Scientist: The target is a bacterial protein-tyrosine-phosphatase: MEDSASIRILLVCMGNICRSPTAEGVLRERLRQAGLQGVVETDSAGTHDYHIGKAPDPRAQDAASQRGIDISDLRARQVERSDFDEFDLILAMDQDNFDLLRADCPPKHADKLGMFLDYAAQRREREVPDPYFGGRQGFELVYDLIEEASEGLVDDLKQRLGRSRS

The starting minibinder is: SMTKAELIAELRRRFTNLGVEPFYLPGLIADYRQMTKRALQRFLRVLIRYARREQRRRKRLGLPPLPNQ

The predicted pose of the binder on its target:
Amino acid sequence: MEDSASIRILLVCMGNICRSPTAEGVLRERLRQAGLQGVVETDSAGTHDYHIGKAPDPRAQDAASQRGIDISDLRARQVERSDFDEFDLILAMDQDNFDLLRADCPPKHADKLGMFLDYAAQRREREVPDPYFGGRQGFELVYDLIEEASEGLVDDLKQRLGRSRS
Amino acid sequence: SMTKAELIAELRRRFTNLGVEPFYLPGLIADYRQMTKRALQRFLRVLIRYARREQRRRKRLGLPPLPNQ
């Protein structure tokens, strides 16, 4: 069994208070359930500085809490240039997030960038919509999309780690 | 041009129309009072752009449209 490399995953949205902290929390729990918490590390960040230092939006916290996920300890931060060196996968919630990441990303790290919802193979949606400006239904939809993408990402990580052992 | 108070009132109105539950509004408004007028102007433009994109997304997916904006 190979216990060497930490895979570091950064989840990115606009403000880092709704979508990306929810994704961090859900993915963290799914990795724990899969026995991968010591192998795969997660973080989240925002493309903008509106909310730096703030806890997740109470609506996002309520949606996660109803499903047993506590994200109340997370604090918003903005993506830094060093993130492109330090993380192995950098996953955007929507195309606007992705385009901003691509504009800042050194060309040598471009293959680290992706869309988070690509890991939800059964969904036609390609983006996790921003729920900040809407009501409860938006937060419930966002959570469901994040959960499906997290499951698919964990499955992908298991395959990658299994192949590297053989 | 709008004053800071008018910008906050406009944001409150738009959040209400977009379905933000009244329980959450006081916290959001408290945060906006800590922002500069210039930051609030930028944020209102972000909200307007979001609403347009969300309306297009809902149409594409066959979902009910956003409440009147």

Colleague: Every structure and binding outcome here is computed rather than measured.

Scientist: Is binding impaired by L to V at position 47, where the binder's third helix rests on target F133?

Colleague: Not at all; it's predicted to be greatly enhanced, making this candidate the incumbent. V47 still meets F133, while binder E21 loses its salt bridge to target R136. The contacts don't explain the gain.

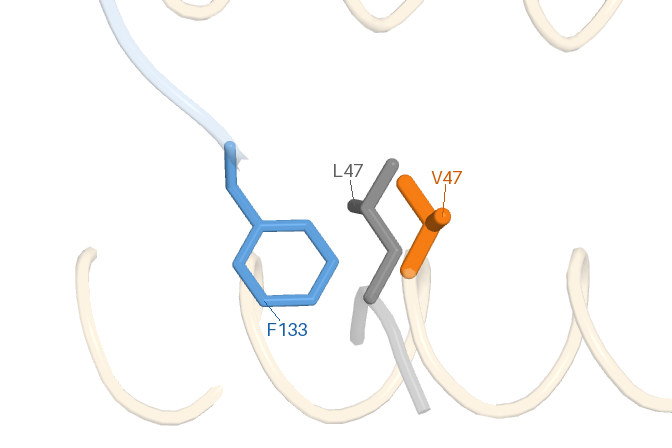
L to V at position 47 beside target F133, with the old side chain gray, the new orange and target residues blue. In every panel, a dashed line is a polar contact in that particular model; the text counts only contacts that most of the models share.

Scientist: Say we engineer in F to W at position 15 and V to W at 46. Both old residues touch target F133, and F15 also meets target Y132. Gain, loss, or no real change?

Colleague: A large predicted loss, with no reliable placement on the target. One or both tryptophans may be too bulky.

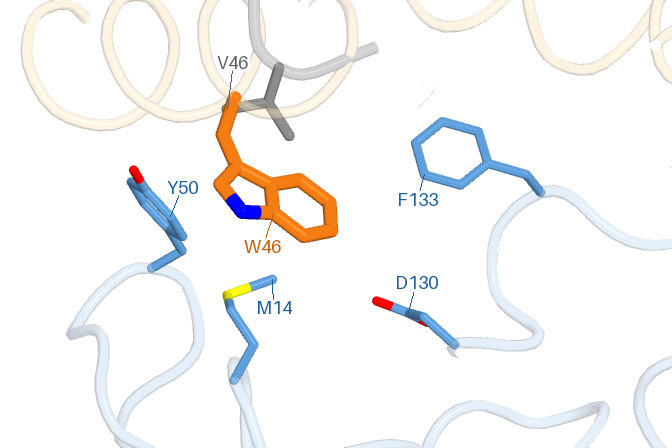
V to W at position 46, with target M14, Y50, D130 and F133.

Scientist: Suppose someone swaps D to E at position 31, salt-bridged to target K54, and Y to F at 50, against target F133. An upgrade?

Colleague: No, a steep predicted downgrade. F50 keeps its contact, but E31 only grazes target H51 and K54. The broken bridge or the missing hydroxyl could be responsible.

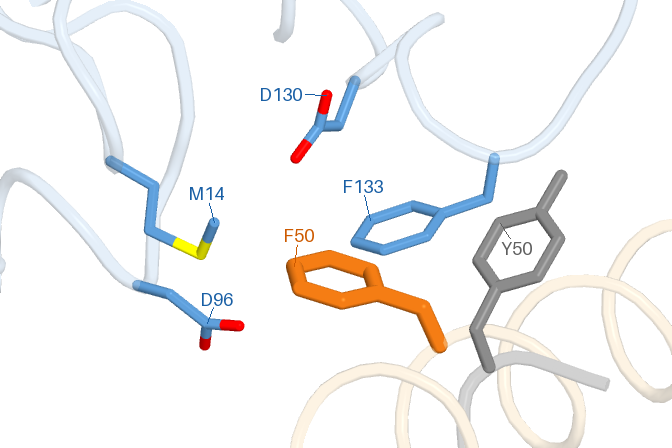
Y to F at position 50, with target M14, D96, D130 and F133.

Scientist: Binder Y24 lies on target P58 and R59 and hydrogen-bonds to D62; binder R42 brushes target D49 and Y50. Is binding impaired by Y to K at position 24, R to F at 42, and V to M at 47, beside target F133?

Colleague: Yes, severely in the prediction, which finds no convincing pose. Losing the tyrosine's ring and hydrogen bond is one possible cause.

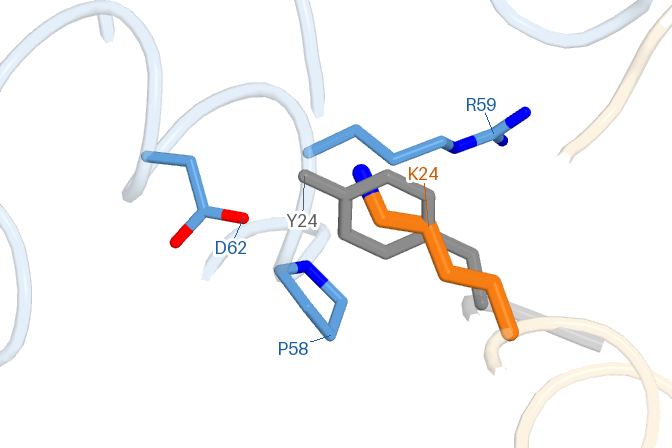
Y to K at position 24, with target P58, R59 and D62.

Scientist: Say R to F at position 42 comes instead with E to D at 21, which contacts target G135 and R136, and Y to D at 50, on target F133. Gain or loss?

Colleague: A predicted loss. F42 settles against target H48 and Y50, but D21 has no stable partner, and D50 sits near target D130, where like charges probably repel.

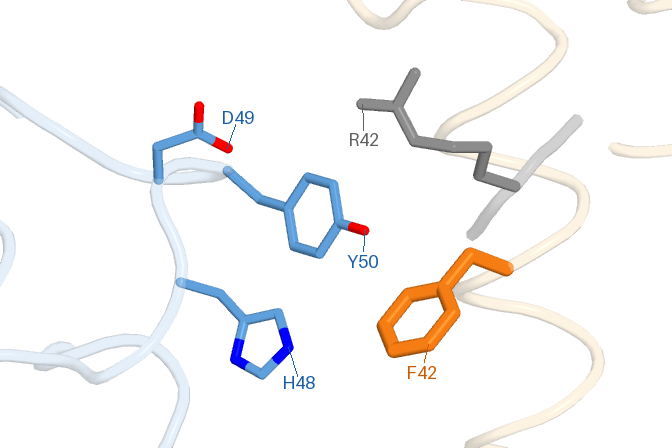
R to F at position 42, with target H48, D49 and Y50.

Scientist: Suppose R to F at position 42 joins V to E at 46 and V to L at 47, replacing two valines touching target F133. An upgrade?

Colleague: Yes, a predicted upgrade, and all three carry forward. E46 and L47 stay on F133, while F42 meets target M14, H48 and Y50. Binder Y32, A39 and F43 gain packing, though E21 loses some. The ring plausibly suits this largely aromatic patch, but its effect isn't isolated.

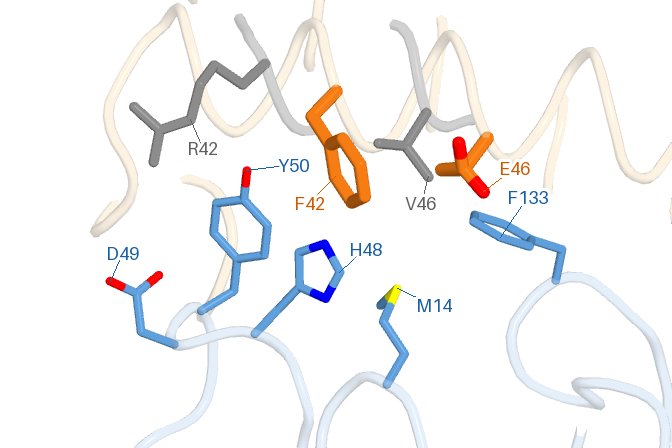
R to F at position 42 and V to E at 46, with target M14, H48, Y50 and F133.

Scientist: Is binding impaired by L to M at position 18 and L to F at 47, both on target F133, plus Y to L at 24, target D62's partner?

Colleague: Yes, predicted binding weakens. F47 keeps its contact, and M18 moves to target G134. L24 retains packing but cannot hydrogen-bond to D62, which may contribute.

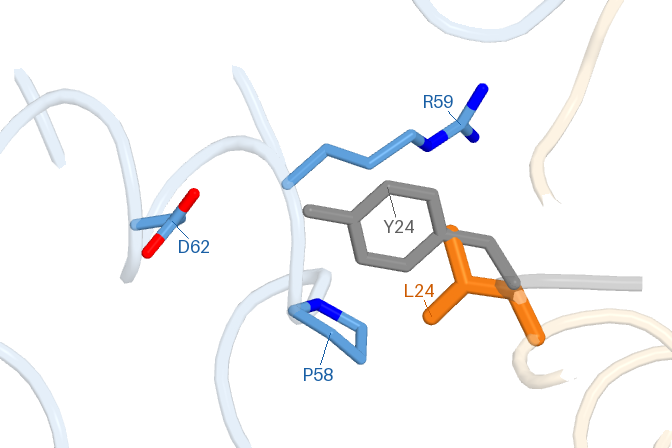
Y to L at position 24, with target P58, R59 and D62.

Scientist: Take L to D at position 28, on target Y132; F to Y at 43, on target M14, Y50 and Y132; and Y to W at 50, on target F133 and G134. Gain or loss?

Colleague: A large computed loss, although D28 pairs with target K54, Y43 hydrogen-bonds to target Y132, and W50 to target D130's backbone. The binder shifts, and its F15, L18 and Y24 lose packing that the polar contacts apparently cannot replace.

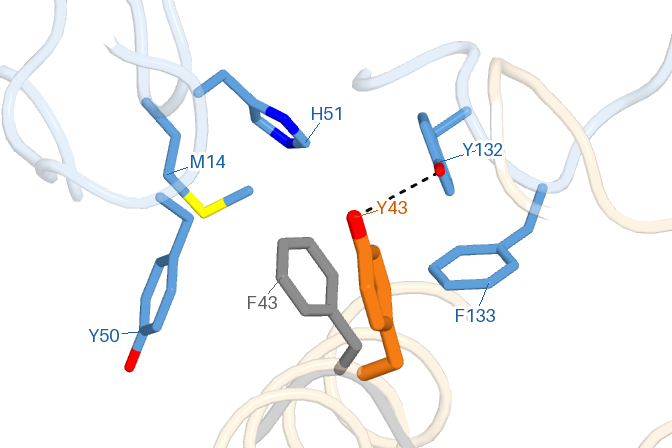
F to Y at position 43, with target M14, Y50 and Y132.

Scientist: Binder V20 skims target R59 and the F133 to G135 loop. Would V to Y at position 20 be an upgrade, alongside E to W at 46 and Y to M at 50, both on F133?

Colleague: No, a major predicted downgrade, without a dependable pose. Crowding by the new rings is a possibility.

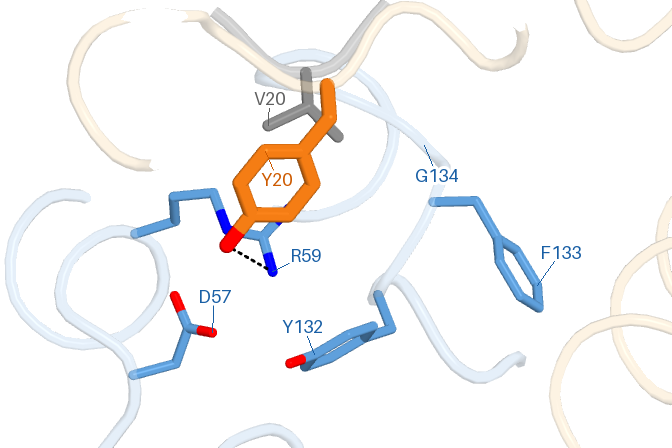
V to Y at position 20, with target R59, Y132, F133 and G134.

Scientist: Is binding impaired by L to R at position 18, against target F133, with V to Q at the lightly touching position 20?

Colleague: Yes, sharply, as modelled, and the binder's placement becomes uncertain. Long polar side chains may fit poorly beside this loop.

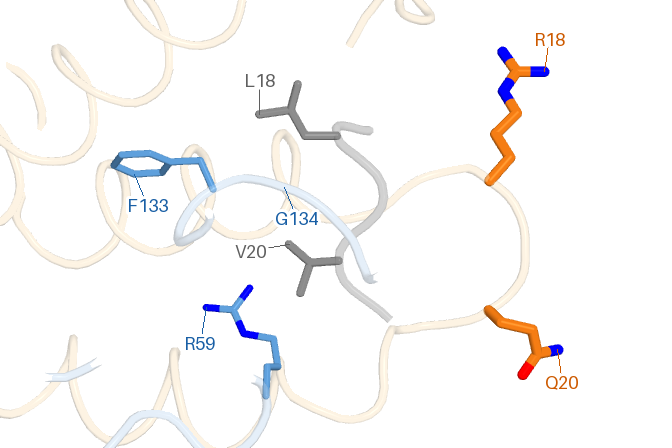
L to R at position 18 and V to Q at 20, overlaid on the earlier pose beside target R59, F133 and G134.

Scientist: Say we trim that light contact, V to A at position 20, and swap L to R at 47, on target F133. Gain or loss?

Colleague: A heavy predicted loss. A20 just brushes target G134. R47 still reaches F133, but its charge may be unwelcome there.

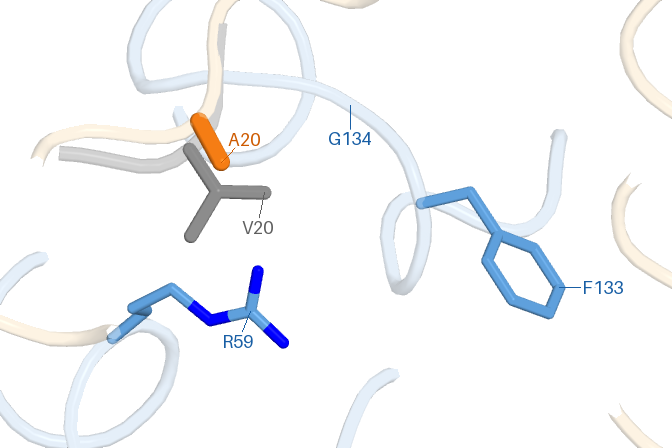
V to A at position 20, with target R59, F133 and G134.

Scientist: Would L to R at position 47 alone, at that same contact, be an upgrade?

Colleague: No, a large predicted downgrade by itself. R47 stays on target F133, but binder L18 leaves that ring and binder F43 leaves target M14. Arginine seems to disturb the surrounding hydrophobic packing.

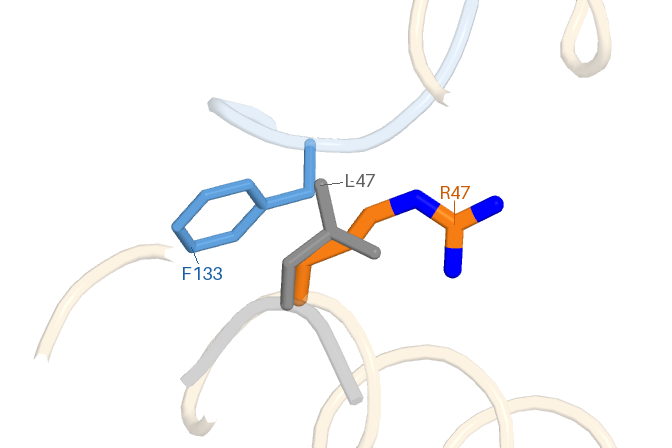
L to R at position 47, with target F133.

Scientist: Is binding impaired by G to T at position 19 and V to Q at 20, both grazing target G135, plus L to W at 47, on target F133?

Colleague: Yes, predicted binding falls steeply. T19 meets target G134 and G135, and Q20 has no lasting contact. W47 holds F133 while binder F15 and L18 lose it, suggesting crowding.

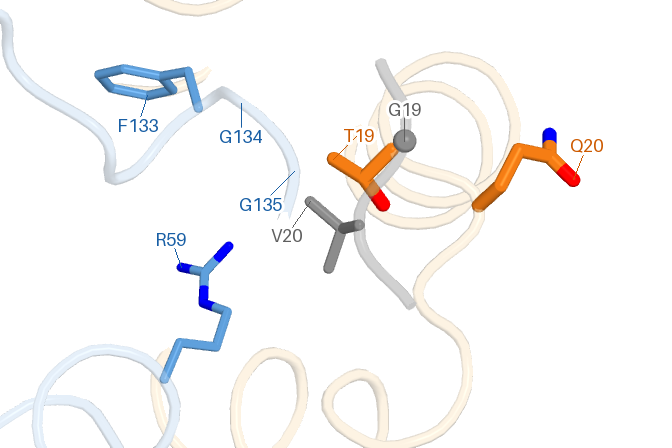
G to T at position 19 and V to Q at 20, with target R59, F133, G134 and G135.

Scientist: Take F to I at position 43, on target M14, Y50 and Y132; E to W at 46, on target F133; and R to H at 49, salt-bridged to target D96. Gain or loss?

Colleague: A large predicted loss. W46 packs broadly and hydrogen-bonds to target D130, but I43 meets only F133, H49 scarcely reaches D96, and binder D31 loses its bridge to target K54. Those losses probably outweigh the additions.

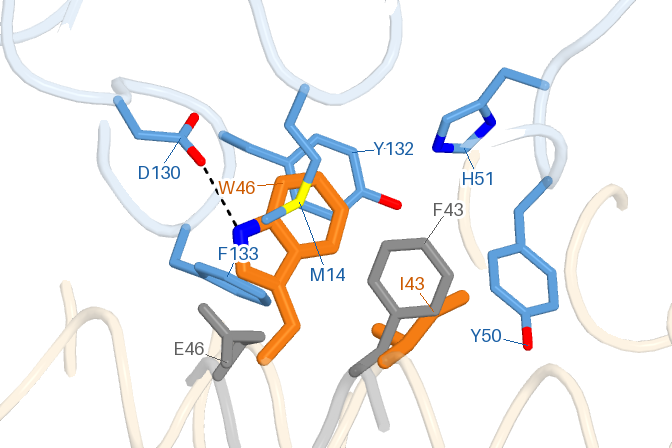
F to I at position 43 and E to W at 46, with target M14, Y50, D130, Y132 and F133.

Scientist: Suppose someone swaps L to N at position 18, in the first helix against target F133, and L to I at 28, in the second against target Y132. An upgrade?

Colleague: Yes, a predicted upgrade and the new incumbent. N18 hydrogen-bonds to F133's backbone, I28 only skims target R59 and Y132, and binder M35 gains contact with target Y50. The short amide may suit the loop's backbone, though either swap could be responsible.

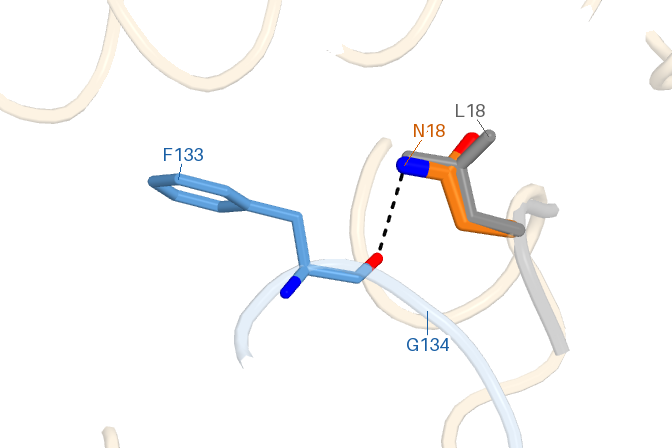
L to N at position 18, with target F133 and G134.

Scientist: Is binding impaired by N to S at position 18, that backbone contact, with E to D at 21 and R to P at 49, now bridged to target R136 and D96 respectively?

Colleague: Yes, greatly, by prediction. The pose moves, S18 hardly reaches the loop, and both bridges vanish. The shorter side chains likely lack reach, and proline may distort the third helix.

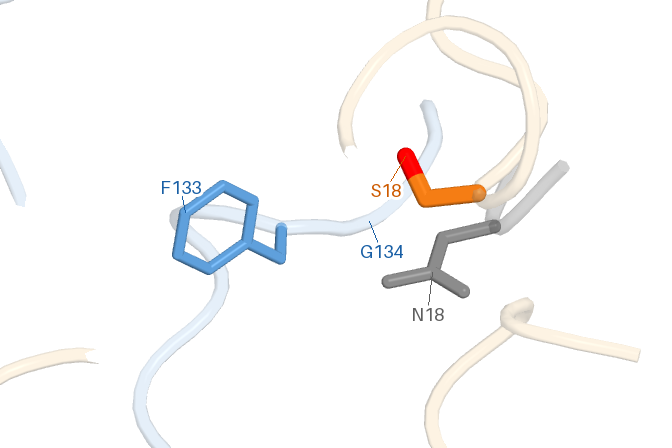
N to S at position 18, with target F133 and G134.

Scientist: Say we swap G to Y at position 19, just touching target G135, and E to K at 21, paired with target R136. Gain or loss?

Colleague: A large predicted loss, with no trustworthy pose. Lysine may repel R136, and the binder's loop may need glycine's flexibility.

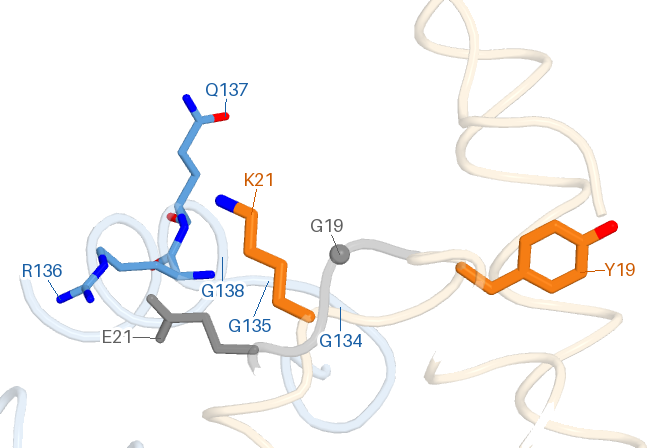
G to Y at position 19 and E to K at 21, overlaid on the earlier pose beside target G134 to G138.

Scientist: Which candidate ranks best overall?

Colleague: The one carrying N18, I28, F42 and E46, with position 47 back to leucine. It has a confidently modelled interface and is predicted to bind far better than the start: SMTKAELIAELRRRFTNNGVEPFYLPGIIADYRQMTKRALQFFLRELIRYARREQRRRKRLGLPPLPNQ

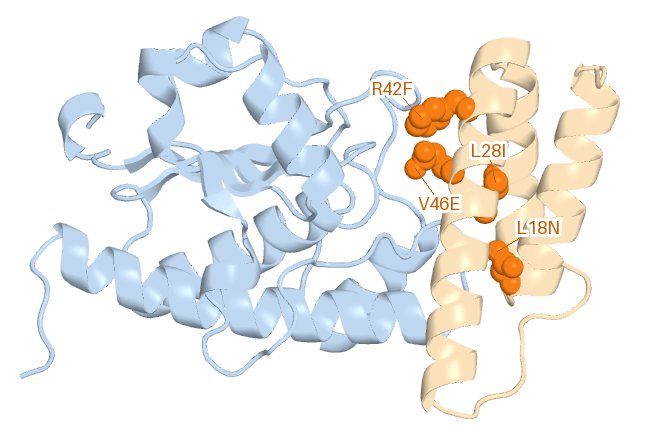
The final complex, with the target pale blue, the binder pale orange and side chains differing from the start as orange spheres.

Scientist: What does this target want from a binder?

Colleague: The predictions favor hydrophobic and aromatic packing around target Y132 and F133, supplied by binder F15, Y32, F43, L47 and Y50, with binder F42 covering target M14 and Y50. Position 47 suits a modest aliphatic side chain; valine beats leucine in their only isolated comparison.

Around that core, they favor polar partners: binder N18 for target F133's backbone, Y24 for target D62, acidic E21 and D31 for target R136 and K54, and basic R49 for target D96. Binder E46 is less certain, since it sits near that same acidic D96.

They disfavor arginine at 47 most directly. Combined swaps also argue against tryptophan at 46, large rings at 47, bigger residues at 19 and 20, and breaking salt bridges. Added contacts tend not to pay when they displace the existing aromatic packing.